Student: What is the target?

Tutor: It is MhqR, an HTH-type transcriptional regulator from Candidatus Cloacimonadota, possibly just one domain of it. The site is mostly helical, with a short loop.

Student: Here are the sequences.

Target: MKVTPEDFHNLITRLQIVLSEIDYAQKACLQAGKMECQLLNYLYNVQKPVNMNELARELNVSHSRITRIMDNLVNKNLVIRKPSDEDRRCWYAIITDKGKKLAENSRQTVLDHQKKIMSMLSEKEVEDIFNALKIYIDKYEKVLKNTKMEI

Starting 92-residue minibinder: SRRLSRRLEQLLFIVQVEQLIDDALKEDAADVFEDIRQLKGRHNYSYFNYYFRQFARIASDSSASNDEKRRQFRRVLRQLYRQARRELAALE

Folding the sequences together gives this model.
Amino acid sequence: MKVTPEDFHNLITRLQIVLSEIDYAQKACLQAGKMECQLLNYLYNVQKPVNMNELARELNVSHSRITRIMDNLVNKNLVIRKPSDEDRRCWYAIITDKGKKLAENSRQTVLDHQKKIMSMLSEKEVEDIFNALKIYIDKYEKVLKNTKMEI
Amino acid sequence: SRRLSRRLEQLLFIVQVEQLIDDALKEDAADVFEDIRQLKGRHNYSYFNYYFRQFARIASDSSASNDEKRRQFRRVLRQLYRQARRELAALE
């Protein structure tokens, strides 16, 4: 095999640098911080009320941080809280129409960026790159899942 | 290739520090410090220890407002950014 583990590490590190320098999400979410945008986009994608514990797990942040993120989004009228009928200490997050508009604009910006990249590739190249990345990501997720199960 | 790995890892750190400088404009001071702690856990640079002590002092200052803490975080993050760039240049 010509490609070494170090070659893969270097390639992934280059990808992280490139993705970190892309300024695509901030233009659509200028009124919100990065984690606020991530939460808003998650709510937009699932299209249903989401409990606070699921949000903390999905964003991989502490419960105290998710509370602050939610407070900021509610103050900006992008999300509302609704208490659970079953357990008053459980709260559901519901995206507002204003929040949906902001999330949709952010999504379109990301999609336009992908369209630009794909326009520089042949149809064959797009298919090959997509399939290769899918395989690699699936294996990476499996490795990470096994590491977490080993405590 | 190990030299290239070190340069790329240093450059990634620099970009992530730059992102934190921007985040400090909009996020609560407590969340900025949490992100700094997570960055410290991902990057084990000895020069980062000096700056991390300063971040911890800022975070623990009960007399400073949220806005003052964010301004102080940005100042120290800019110092860290400049140090990290000097370290990258030294890897040539």

How do they meet?

Tutor: The binder's first helix runs along the target from E6 to S20, while its following loop and second helix face the target's R65 and R68. All structures and binding outcomes here are computed, and none has been measured. Each step changes the binder's working design, the best so far.

Student: What happens with R2→E, S5→P and E34→D?

Tutor: The model finds this far less likely to bind and cannot place it reliably. In the first helix, R2's backbone had hydrogen-bonded to target E6, and S5 to target E6 and N10; second-helix E34 only grazed the target. Proline may disrupt the helix, but no change is isolated.

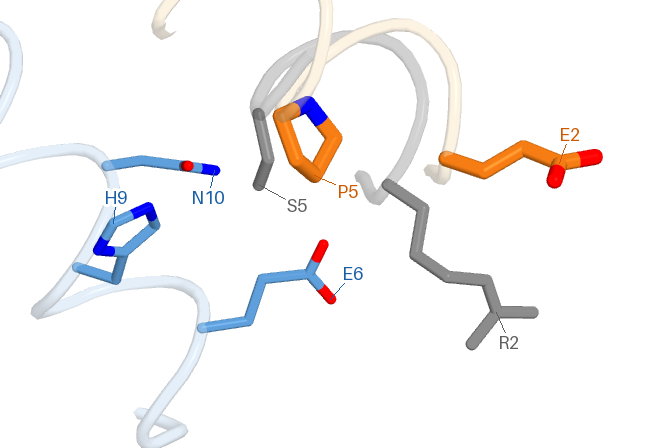
S5→P and R2→E on the earlier pose near target E6, H9 and N10, with old side chains gray, new ones orange and target residues blue. In every panel, a dashed line is a polar contact in that particular model; a bond that most other predictions lack is treated as absent in the text.

Student: And L12→K?

Tutor: Binding becomes far less likely by the model, with no dependable pose. This first-helix leucine rests against target T13, Q16 and I17, where burying a charge is probably costly.

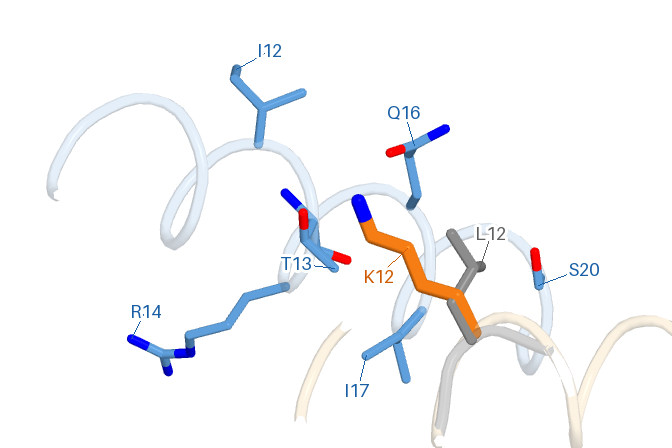
L12→K on the earlier pose, near target T13, Q16 and I17.

Student: What about R2→W, S5→N and D28→Y?

Tutor: Again the prediction is far less likely to bind, and the placement is uncertain. The changes affect both residues bonded to target E6, plus a loop aspartate lying against target R68. Any could be responsible.

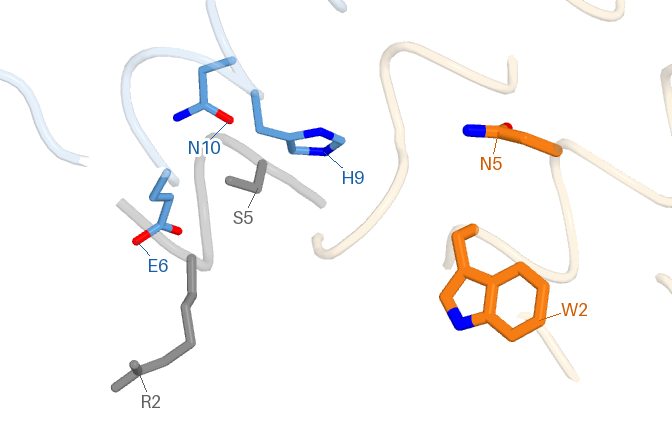
S5→N and R2→W on the earlier pose, near target E6, H9 and N10.

Student: How does K26→H fare?

Tutor: It is more likely to bind, by the model, and joins the working design. At the first helix's end, lysine only brushed target Q31 and A32. Histidine settles against both and G33, its backbone bonding to target N72, while binder D23 gains a hydrogen bond to target K34's backbone. The compact ring seems to suit this loop.

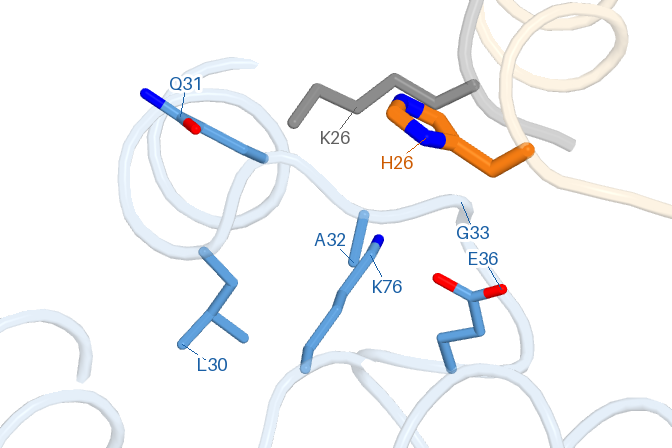
K26→H beside target Q31, A32 and G33.

Student: What does L8→G do?

Tutor: Predicted binding is far less likely, and no clear pose emerges. This first-helix leucine lay against target N10 and T13. Glycine removes that side chain and may loosen the helix.

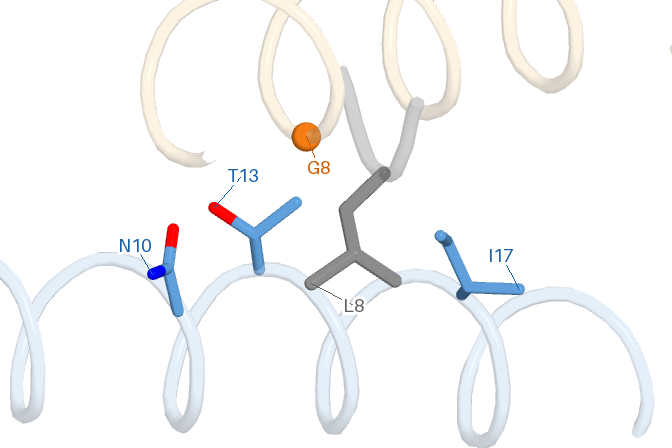
L8→G near target N10, T13 and I17.

Student: And L12→N?

Tutor: The model rates it far less likely to bind. Asparagine keeps contact with target I17 but loses T13 and Q16. Together with lysine, it suggests this position needs nonpolar bulk.

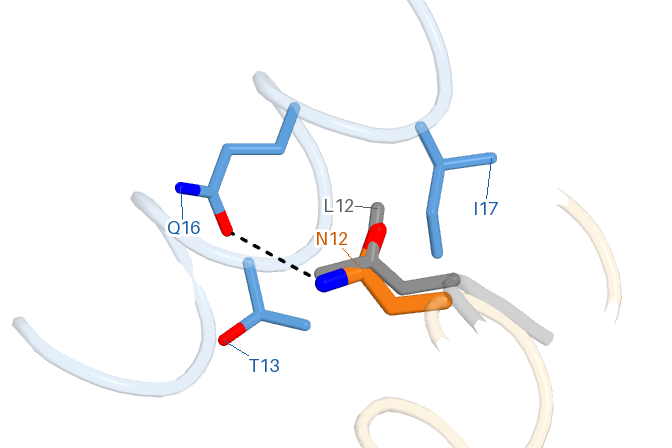
L12→N near target T13, Q16 and I17.

Student: What about L8→S?

Tutor: It is about as likely to bind, by the model, so leucine stays. Serine still touches target T13 and hydrogen-bonds to N10, although binder R2 and S5 lose their bonds to target E6 and N10, respectively. Unlike glycine, serine may compensate through its hydroxyl.

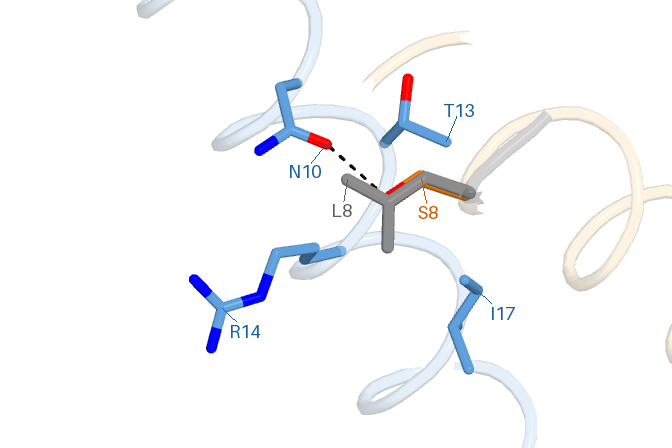
L8→S near target N10, T13 and R14.

Student: How do S1→K, V15→K and D23→W fare?

Tutor: The predicted chance of binding barely moves, and none is kept. Positions 1 and 15, at the binder's tip and in its first helix, go from glancing contact to salt bridges with target D7 and E21. Farther along, tryptophan covers target Q26, L30, G33 and K34, but D23's bond to K34 disappears, as do the bridges from binder D22 and D23 to target K27. Gains and losses may cancel.

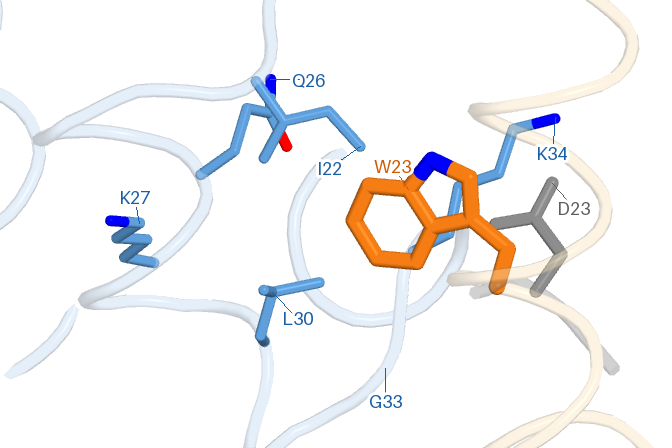
D23→W near target Q26, K27, L30, G33 and K34.

Student: And S5→H, D22→M and H26→Y?

Tutor: By the model, that is less likely to bind, so it is dropped. H5 bonds to target N10 but no longer E6. In the first helix, M22 trades a bridge with target K27 for contact with Y24, and Y26 retains only target Q31. Binder D23 loses its bonds too, and the blame cannot be apportioned.

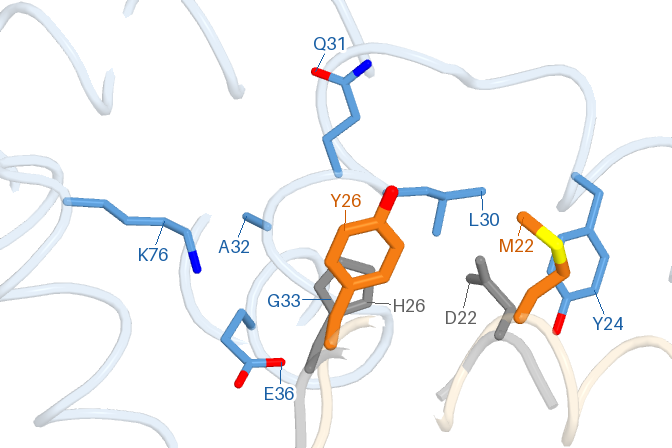
H26→Y and D22→M near target Y24, Q31, A32 and G33.

Student: What does Q19→Y do?

Tutor: It leaves the design far less likely to bind, without a reliable modelled pose. This first-helix glutamine bonded to target K27 through its backbone. Tyrosine has the same backbone, so its ring may simply be too bulky.

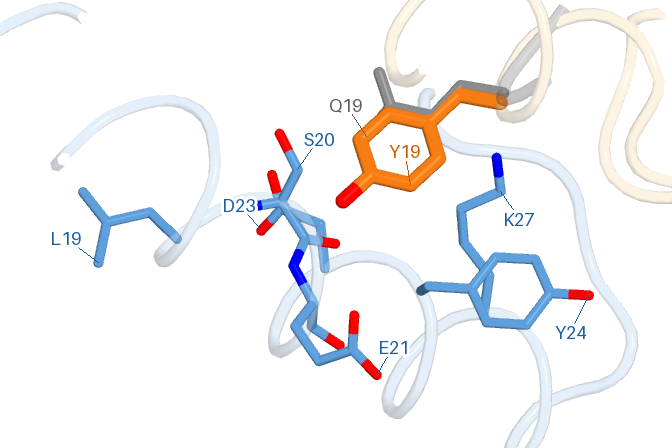
Q19→Y on the earlier pose, near target S20, Y24 and K27.

Student: And D31→N?

Tutor: The model makes binding far less likely and finds no convincing arrangement. This second-helix aspartate formed salt bridges with target R65 and R68. Asparagine is similar in shape but neutral, which points to the charge as what matters.

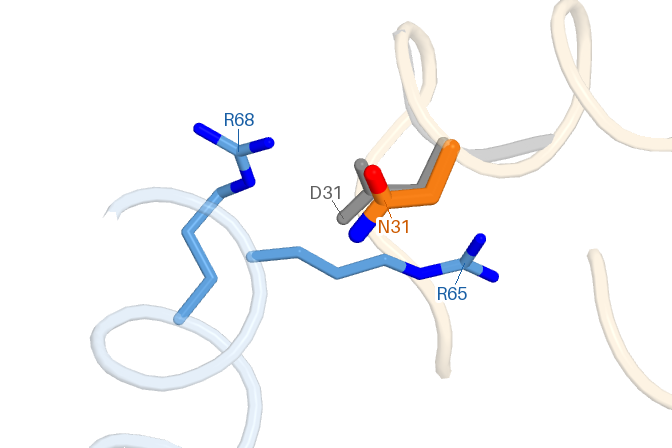
D31→N on the earlier pose, near target R65 and R68.

Student: What about S1→L, L8→H and E27→M?

Tutor: These are predicted to be far less likely to bind, again with an unresolved pose. S1 hardly met the target, L8 lay against its N10 and T13, and loop residue E27 bridged to its R65. Losing that charge could matter, but it is not tested alone.

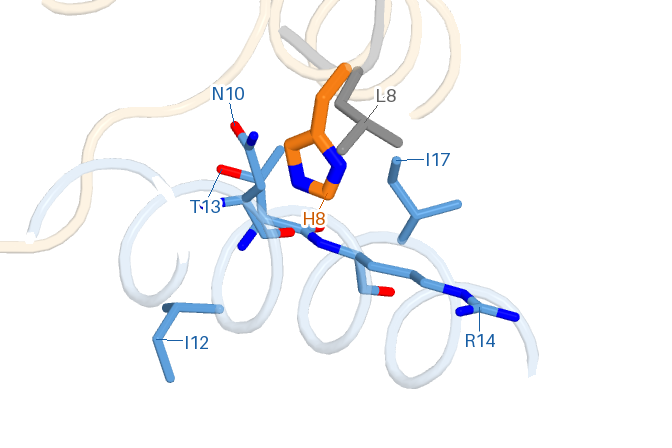
L8→H on the earlier pose, near target N10, T13 and R14.

Student: How do L11→R, E18→R and Q19→N fare?

Tutor: The model finds binding more likely, and all three first-helix changes carry forward. R11 touches target I17 as leucine did. Position 18, previously without a steady partner, now bridges to target E21. N19 keeps the backbone bond to target K27 and adds contact with Y24, though binder D23 and H26 lose bonds to target K34 and N72. Replacing a negative charge with a positive one near E21 plausibly helps, but the credit is shared.

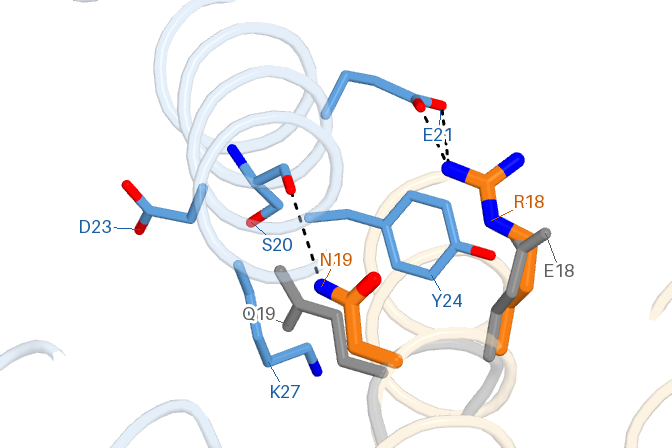
Q19→N and E18→R near target E21, Y24 and K27.

Student: And S5→Q?

Tutor: Less likely to bind, says the model, so serine remains. Glutamine leans on target H9 instead of bonding to E6 and N10, and binder L4 loses contact with target N10. Short serine seems better sized here.

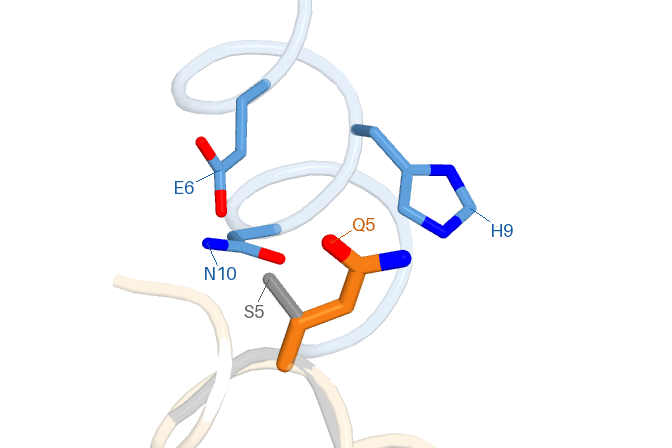
S5→Q near target E6, H9 and N10.

Student: What does L8→M do?

Tutor: It makes predicted binding less likely and is set aside. Methionine keeps target T13 and R14 but loses N10, and binder R11 slips off target I17. Leucine and serine both reach N10, which may explain why they fare better.

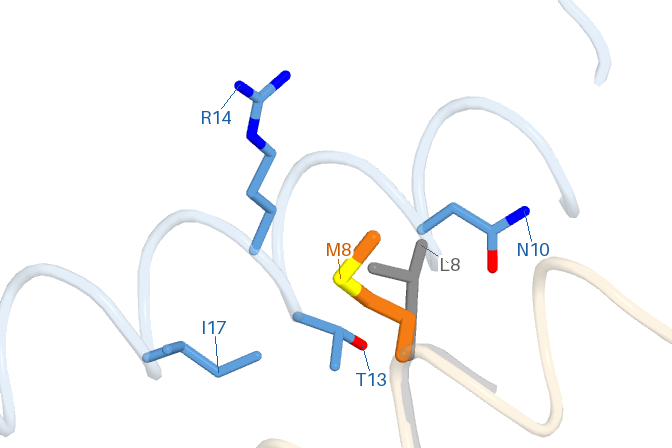
L8→M near target N10, T13, R14 and I17.

Student: What about D22→M alone?

Tutor: This is more likely to bind, by the model, and is adopted. Aspartate now touched only target Y24; methionine spreads across Y24, K27 and A28, probably suiting their nonpolar parts. Binder N19, D23 and H26 also gain hydrogen bonds. Its earlier setback came with other changes and a different working design.

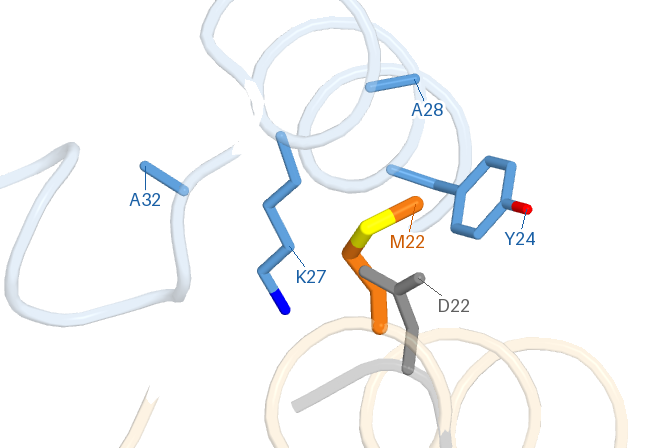
D22→M near target Y24, K27 and A28.

Student: And V15→A, F33→M and S46→E?

Tutor: Binding is more likely by the model, and all three are kept. Valine touched target S20 and E21, whereas alanine only skims S20, and binder H26 loses target G33. Positions 33 and 46, in the second and third helices, have no steady target contact before or after. The contacts do not explain this gain.

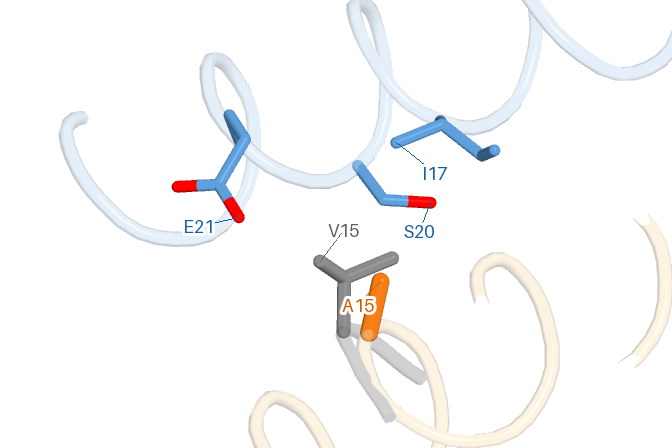
V15→A near target I17, S20 and E21.

Student: Where does that leave the design?

Tutor: This version is the best overall, far more likely to bind than the start by the model, with a confidently predicted interface. It carries L11→R, V15→A, E18→R, Q19→N, D22→M, K26→H, F33→M and S46→E.

Final sequence: SRRLSRRLEQRLFIAQVRNLIMDALHEDAADVMEDIRQLKGRHNYEYFNYYFRQFARIASDSSASNDEKRRQFRRVLRQLYRQARRELAALE

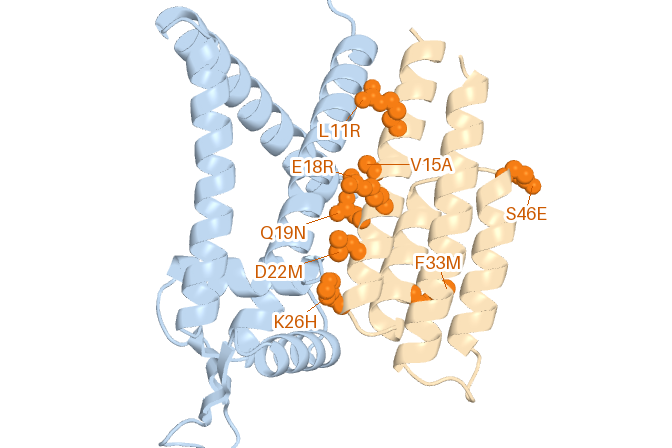
The final complex, with the target pale blue, the binder pale orange and side chains that differ from the start as orange spheres.

Student: So what does this target want from a binder?

Tutor: The predictions favor a helix with small, polar S5 against target E6 and N10, leucine or serine at 8, and nonpolar L12 against target T13, Q16 and I17. Farther along, they favor binder M22 over target Y24, K27 and A28, and a compact H26 at the target's loop. Binder R18 facing target E21 and N19 beside target Y24 look useful, though neither is tested alone.

They also favor acidic binder residues at 27, 28, 31 and 35, facing the target's R65 and R68, with direct evidence for D31. They weigh against neutralizing that aspartate, and against lysine or asparagine at 12, glycine or methionine at 8, glutamine at 5 and a bulky tyrosine at 19.